Redesigning a minibinder strand and helix against a bacterial mucin-binding protein

Target, a mucin-binding protein from Leuconostoc mesenteroides (possibly one domain of it): IYVYVPEYMAVIKTVNETINYVDEHRHALNTSYTANPIHILTVTNPVDGTTTTYYSTTTTSMELDATTGKPVDSGWVLGNSQDFDAVTNPQIKGYTVTSTYAPNSDLQHVAAQTVTGDSSDLKFTVVYTKNAPTVTTESKTVNETVS
Starting binder, a minibinder of 94 residues: MKRRRKIVMDPERDYFGLLFVFPAFEEEEEEEEEEEYEYYDDDGLLIRVRKSGNRYRIYFYFPEGEDPETRKKQIKEAFKMARKILKKLKEEEE

Folding the sequences together gives this model.
């Protein structure tokens, strides 16, 4: 009789993306890239079981309008998923990208990554190989001692 | 739990957050805003309680890094805590 029943419940979670740029020995060659985090707000109406999911990169507010159950902060966007944008692999003098260990990616980019409320943090590695030395073919005449 | 000053969440820390929105115990004709109550436990849980718009709003912030089964248990425990907090607040208002 005095059981308290909520009108709404919200869950907020943050998903991070980090990209490490390393040589073949896993030594860092560049500052890691850290994406602007994606915040995910899931609102449940316990009366009808309806669940609605919102995404943002600008707010973490869980404030809800008690009448509508909608988030108050205009930074929340209704959706089924949100992407981290593709990230260009930096050019590092003396090195060439040889592997990008991230889904659907290539040697130029870590591809865009789609996240949902079920996603865990993303941690990717881009491997660079040191360029072959430039061979100078200058003729040096060191004649007097060869004999 | 005691009422105390609002603490701003550190944006550099990842949290798993919960909010429960409950109707107030009695219909109130006035819009009143009560001060927020915040509590930390030894494990880094932050609890915030706010009365606004004829509603009680109870926020829970848990440290990141738990698996889904642990999160399910945390939600269950948070709900039990929320109910205890509301009962205590009702008793103190009367």
């Amino acid at each position: 009789i005095y059981v308290y029943v909520p009108e709404y419940m919200a869950v907020i979670k943050t998903v991070n993306e980090t990209i490490n740029y390393v040589d073949e020995h896993r030594h860092a060659l560049n500052t890691s890239y850290t994406a602007n985090p994606i915040h995910i707000l899931t609102v449940t109406n316990p009366v009808d079981g309806t669940t609605t999911t919102y995404y943002s990169t600008t707010t973490t507010s869980m404030e809800l309008d008690a009448t509508t159950g909608k988030p108050v902060d205009s930074g929340w966007v209704l959706g089924n998923s949100q992407d981290f944008d593709a990230v260009t692999n930096p050019q590092i003098k003396g090195y060439t990208v040889t592997s990008t260990y991230a889904p659907n990616s290539d040697l130029q980019h870590v591809a865009a990554q789609t996240v949902t409320g079920d996603s865990s943090d993303l941690k990717f590695t881009v491997v660079y190989t040191k360029n072959a030395p430039t061979v100078t073919t200058e003729s040096k005449t060191v004649n007097e001692t060869v004999s | 739990m005691k009422r105390r000053r609002k603490i701003v969440m550190d944006p550099e820390r990842d949290y798993f957050g919960l909010l429960f929105v409950f109707p107030a115990f009695e219909e109130e004709e006035e819009e009143e805003e009560e001060e927020e109550y915040e509590y930390y436990d030894d494990d880094g849980l932050l609890i915030r309680v706010r009365k606004s718009g004829n509603r009680y709003r109870i926020y829970f912030y848990f440290p990141e890094g738990e698996d889904p089964e642990t999160r399910k248990k945390q939600i269950k425990e948070a709900f039990k805590m929320a109910r205890k907090i509301l009962k205590k607040l009702k008793e103190e208002e009367e």

The binder addressed a strand of the target running from E7 to N16, together with the loop residues Y2 to P6 before it and a second loop patch around T60, M62, E63, L64 and A66. The binder's first strand lay along the target strand, and the backbones of G17, L19 and V21 hydrogen-bonded to I12, A10, and E7 and Y8. Side chains of F16, L18, F20 and F22 covered V11, M9 and the Y4 to P6 stretch. From neighbouring binder strands, R48 and R50 formed salt bridges with E63, R55 formed one with E7, R57 reached the backbone of L64, and Y59 and Y61 covered M62. The binder's helix placed F79 against P6, and R83, L86 and K87 against Y4.

All structures and binding effects described here were computed, not measured, and may be mistaken. Each mutant was compared with the baseline, the best design at that point.

1. The first mutant carried V21→T, in the middle of the binder's first strand. V21 paired through its backbone with E7 and Y8 of the target, and its side chain lay against Y8. The replacement was expected to reduce affinity sharply, and the baseline was kept. The model gave no reliable placement for T21, so its contacts are unknown. Threonine is close to valine in size but carries a hydroxyl, which may be poorly suited to a nonpolar contact with Y8.

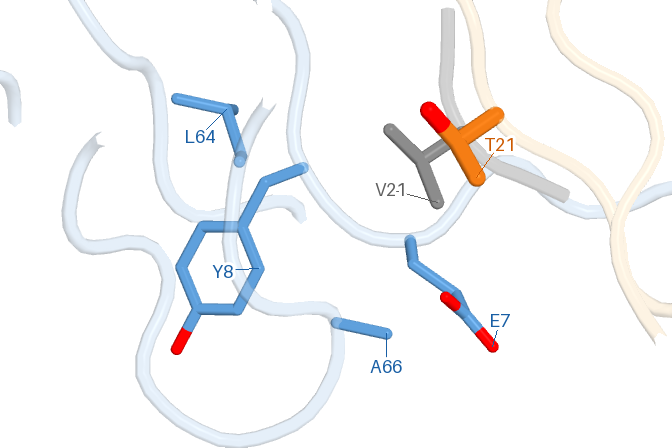
Close-up of V21→T with target residues E7, Y8, L64 and A66; the old side chain is gray, the new one orange and the target's residues blue. These views use one predicted model apiece and draw its polar contacts as dashes; the description keeps to bonds found in a majority of the models.

2. This mutant combined L19→Y, F25→L and R83→M. L19 paired with the backbone of A10 and covered M62 and L64; F25, in a loop, and R83, on the helix, both lay against Y4. Predicted affinity was far lower than the baseline's, which stayed in place. No dependable arrangement emerged for the new side chains. One possible reason is that the replacements at 25 and 83 removed an aromatic ring and a charge from around Y4, but the three changes cannot be separated here.

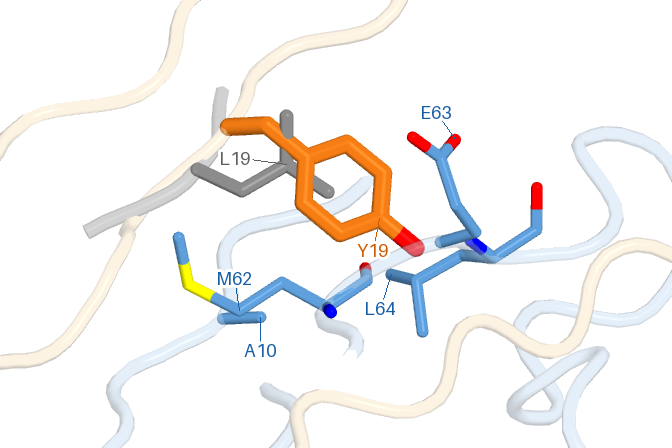
Close-up of L19→Y, laid onto the earlier design's pose, with target residues A10, M62, E63 and L64.

3. Three first-strand replacements came together: F16→L, F22→E and P23→R. In the baseline F16 covered V11, F22 sat among Y4, V5 and P6, and P23 touched E7. The combination was predicted to impair binding severely, so none of it was carried forward. The new contacts could not be modelled with any certainty. A charged glutamate in place of F22 would probably suit the largely nonpolar surroundings badly, though the loss belongs to the trio as a whole.

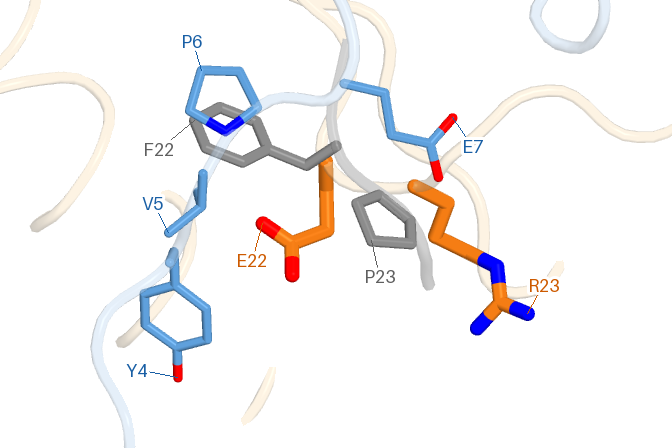
Close-up of F22→E and P23→R, laid onto the earlier design's pose, with target residues Y4, V5, P6 and E7.

4. The next mutant held Y15→V, F16→L and L19→I. Y15 made only slight contact with I12, K13 and T14, F16 covered V11, and L19 combined its backbone pairing to A10 with contacts to M62 and L64. Predicted binding was greatly reduced, and the baseline did not change. How the new residues would sit remained unresolved. Two aromatic rings were lost at once, which may have left the strand with too little nonpolar surface; the share of each replacement is unknown.

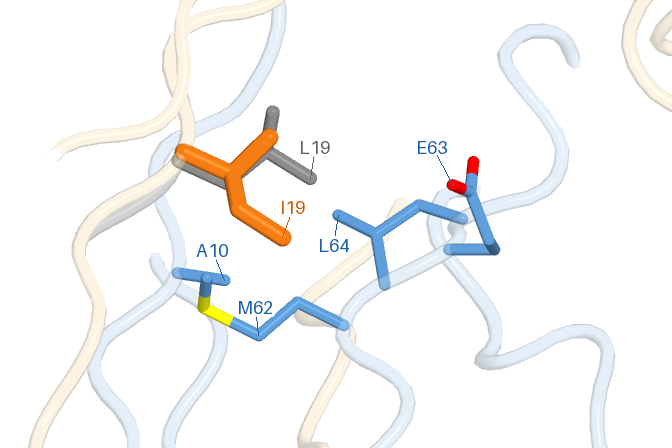
Close-up of L19→I, laid onto the earlier design's pose, with target residues A10, M62, E63 and L64.

5. Here L19→A, F20→Y and F79→W were made together. L19 covered M62 and L64 as well as pairing with A10, F20 lay against P6 and M9, and F79 on the helix touched P6. The mutant was expected to have much lower affinity, and the baseline was retained. Again the predicted complex was too uncertain to assign contacts. Alanine is much smaller than leucine and may have left M62 and L64 poorly covered, but the other two replacements could equally have contributed.

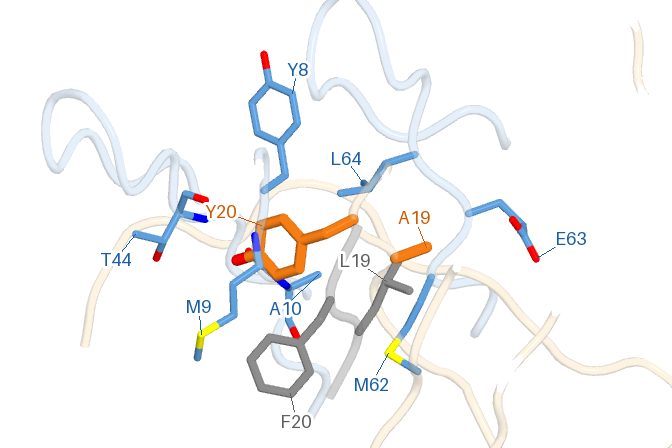
Close-up of F20→Y and L19→A, laid onto the earlier design's pose, with target residues Y8, M9, A10, T44, M62, E63 and L64.

6. This mutant joined F16→Y, F25→D and R83→H. The old residues had covered V11 (F16) and Y4 (F25 and R83). Predicted binding was essentially unchanged, so the baseline stood. Y16 kept V11 and added K13, while D25 had no lasting contact with the target. H83 still lay against Y4 and gained a side-chain hydrogen bond to its backbone. K90 of the binder also came against Y4, while Y59 lost M62. The gains around Y4 may have offset the loss of F25's ring.

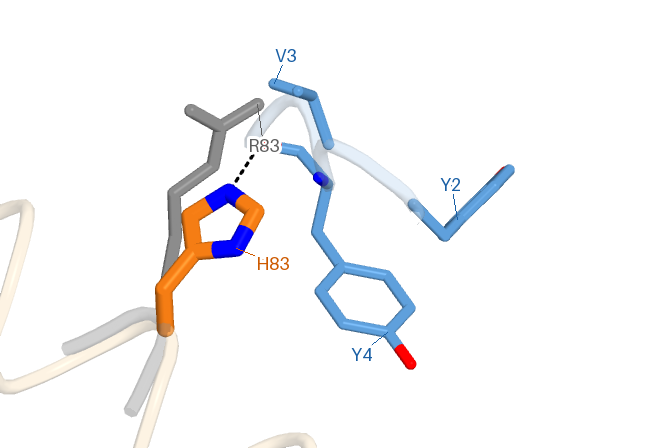
Close-up of R83→H with target residues Y2, V3 and Y4.

7. A single replacement, R83→N, was made on the helix, where R83 lay against Y4 of the target. It was predicted to improve binding, and N83 became part of the baseline. The asparagine still touched Y4 and its side chain now hydrogen-bonded to the Y4 backbone. F79 gained contact with V3, although the binder's E66 came near D121, a like charge. A short, polar, uncharged side chain probably suits this piece of exposed backbone better than a long, charged one.

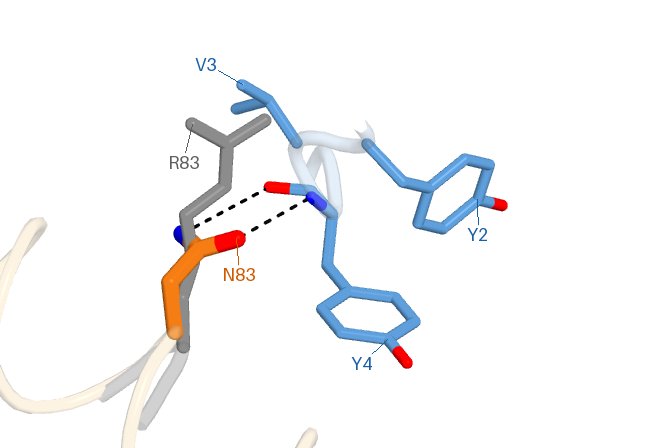
Close-up of R83→N with target residues Y2, V3 and Y4.

8. L19→Y was made alone on the new baseline. L19 paired with A10 through its backbone and covered M62 and L64. Predicted affinity was about the same, and L19 was kept. Y19 preserved the backbone pairing, touched A10, M62, E63 and L64, and added a side-chain hydrogen bond to the L64 backbone. R57 gained a salt bridge with E63, but Y59 lost its hydrogen bond and contact there. The larger, partly polar ring thus seems to have exchanged contacts around E63 rather than added to them overall.

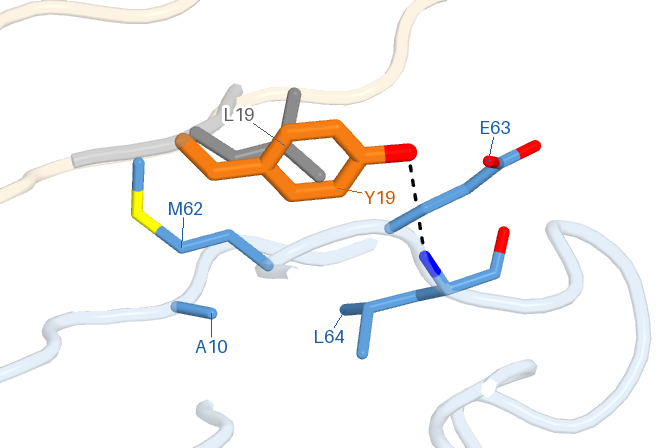
Close-up of L19→Y with target residues A10, M62, E63 and L64.

9. D14→S changed a loop residue just ahead of the binder's first strand, where D14 hydrogen-bonded to N16 of the target. Binding was predicted to be neither better nor worse, and D14 remained. S14 made only marginal contact with T14. Two unfavourable approaches of like charge also disappeared, E66 to D121 and R71 to K13. That relief may have balanced the lost hydrogen bond.

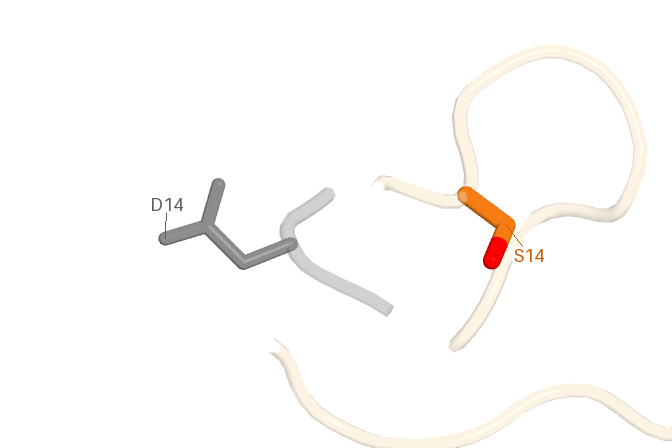
Close-up of D14→S, with the old binder laid onto the new pose and no target residue close enough to be drawn.

10. In this mutant L18→D replaced a first-strand leucine that lay against V11 of the target. The replacement was expected to reduce affinity drastically, and L18 was retained. The computed complex gave no trustworthy position for D18. An acidic side chain in place of a nonpolar one is likely to be costly next to V11.

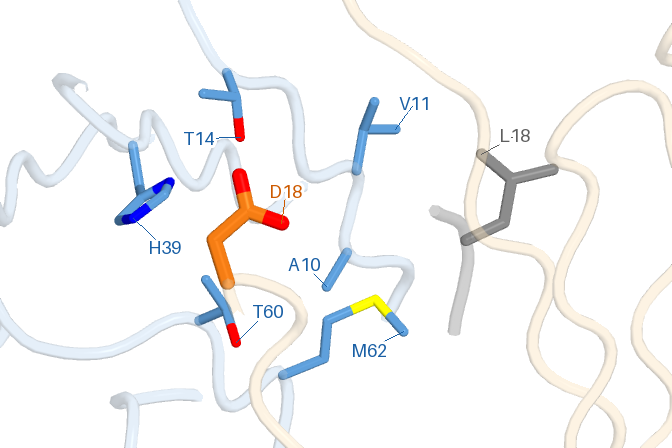
Close-up of L18→D, laid onto the earlier design's pose, with target residues A10, V11, T14, H39, T60 and M62.

11. G17→L placed a side chain where the glycine had contributed only a backbone hydrogen bond to I12. Predicted affinity was lower, and the glycine stayed. L17 kept the backbone pairing and touched I12 and M62. L19 gained A10, R57 a salt bridge with E63, and F79 a contact with Y4. However, Y59 lost its hydrogen bond and contact with E63, and Y61 lost M62. The added bulk may have crowded out the tyrosines near M62.

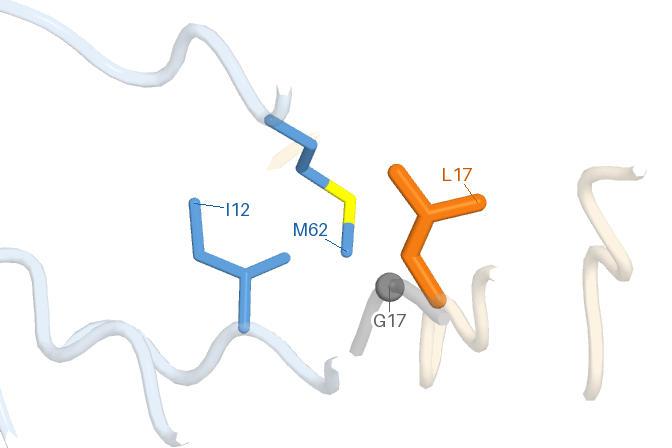
Close-up of G17→L with target residues I12 and M62.

12. Three first-strand replacements were combined: Y15→F, L18→V and V21→I. Y15 grazed I12, K13 and T14, L18 lay against V11, and V21 paired with E7 and Y8 through its backbone. The trio was predicted to improve binding, and all three joined N83 in the baseline. F15 now covered I12 and T60, and I21 kept its pairing while touching Y8 and L64. V18 made only light contact with M9, A10 and M62. L19 gained A10, R57 gained a salt bridge with E63, and E66 moved away from D121. The larger nonpolar contacts at 15 and 21 are a plausible source of the gain, but no replacement can be credited alone.

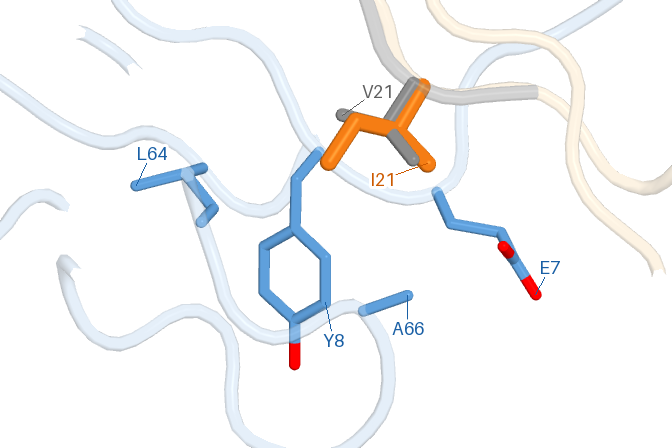
Close-up of V21→I with target residues E7, Y8, L64 and A66.

13. F15→L, F20→M and N83→Y were introduced together. F15 covered I12 and T60, F20 touched P6 and M9, and N83 lay against V3 and Y4 with its side-chain hydrogen bond to the Y4 backbone. Predicted binding was very much reduced, leaving the baseline as it was. No firm contacts could be read for the new residues. Losing two aromatic rings from the strand may have mattered, as may the bulk of Y83; the contributions are not separable.

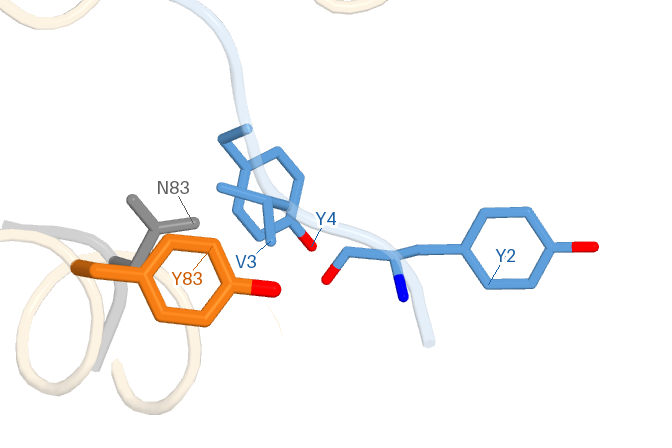
Close-up of N83→Y, laid onto the earlier design's pose, with target residues Y2, V3 and Y4.

14. Y59→W altered a residue on the binder's fourth strand that covered M62 and E63 and hydrogen-bonded to E63. Predicted affinity stayed level, and Y59 was kept. W59 still covered M62 and its side chain hydrogen-bonded to the M62 backbone. I21 gained A66, but D14 lost T14, and R57 lost both its salt bridge with E63 and its hydrogen bond to the L64 backbone. The large aromatic surface that both residues offer M62 may explain why the exchange was tolerated.

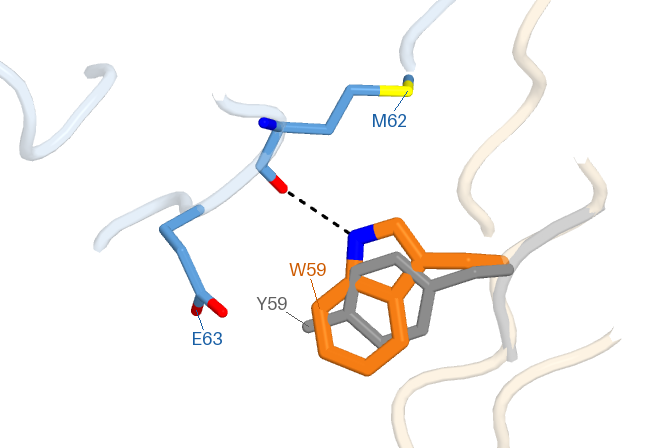
Close-up of Y59→W with target residues M62 and E63.

15. This mutant carried P23→R, F79→Y and N83→M. P23 touched E7, F79 covered V3 and P6, and N83 held V3 and Y4. Predicted binding was unchanged overall, and none of the three was adopted. R23 formed a salt bridge with E7 and a backbone pairing with V5, whereas Y79 and M83 held no lasting target contact. I21 gained E7, A24 gained Y4 and E26 gained Y2, while F20 lost P6, F22 lost V5 and F25 lost Y4. The new charge pairing with E7 may have compensated for the weakened helix contacts.

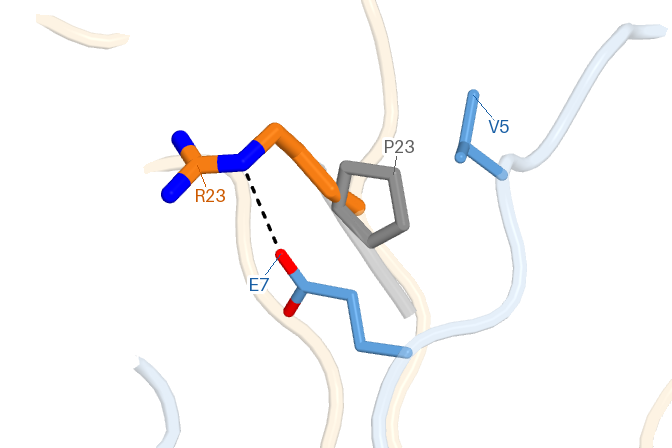
Close-up of P23→R with target residues V5 and E7.

The best design was therefore the baseline carrying Y15→F, L18→V, V21→I and R83→N, and its affinity was predicted to be much higher than that of the starting binder.

Final design: MKRRRKIVMDPERDFFGVLFIFPAFEEEEEEEEEEEYEYYDDDGLLIRVRKSGNRYRIYFYFPEGEDPETRKKQIKEAFKMANKILKKLKEEEE

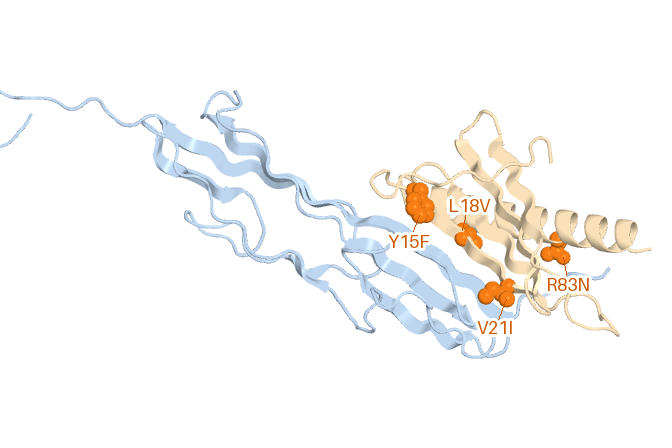
The whole final complex, with the target pale blue, the binder pale orange and the side chains that differ from the start as orange spheres.

What this target wants from a binder

The predictions favor a first strand that pairs by backbone with I12, A10, and E7 and Y8 while presenting mostly nonpolar side chains. Position 21 wants a branched, nonpolar residue: threonine alone was predicted to be very harmful, while isoleucine belonged to an improving trio. Position 18 should avoid acid; valine was accepted in that same trio despite its light contact. Position 17 is best left as glycine. At 19, leucine and tyrosine appeared equivalent when exchanged alone, while alanine and isoleucine occurred only in failing combinations.

Aromatic residues look preferable at 15, 16, 20 and 22, facing I12 and T60, V11, P6 and M9, and Y4 to P6. This advice is tentative, because replacements there were never tested singly. Tyrosine at 16 was tolerated in a neutral trio, but tyrosine at 20 appeared in a failing one.

On the helix, position 83 wants a short, polar side chain that can reach the Y4 backbone. Asparagine alone was predicted to help, and histidine made the same bond within a neutral trio. A nonpolar residue at 79 can cover V3 and P6, though its importance was not isolated.

Near M62, position 59 accepts either tyrosine or tryptophan. The acidic residues E63 and E7 favor the basic partners at 48, 50, 55 and 57, which were never varied, and arginine at 23 could also pair with E7. Further acid near D121 or further positive charge near K13 is best avoided on general grounds of charge, although the predicted cost of the existing approaches was not isolated.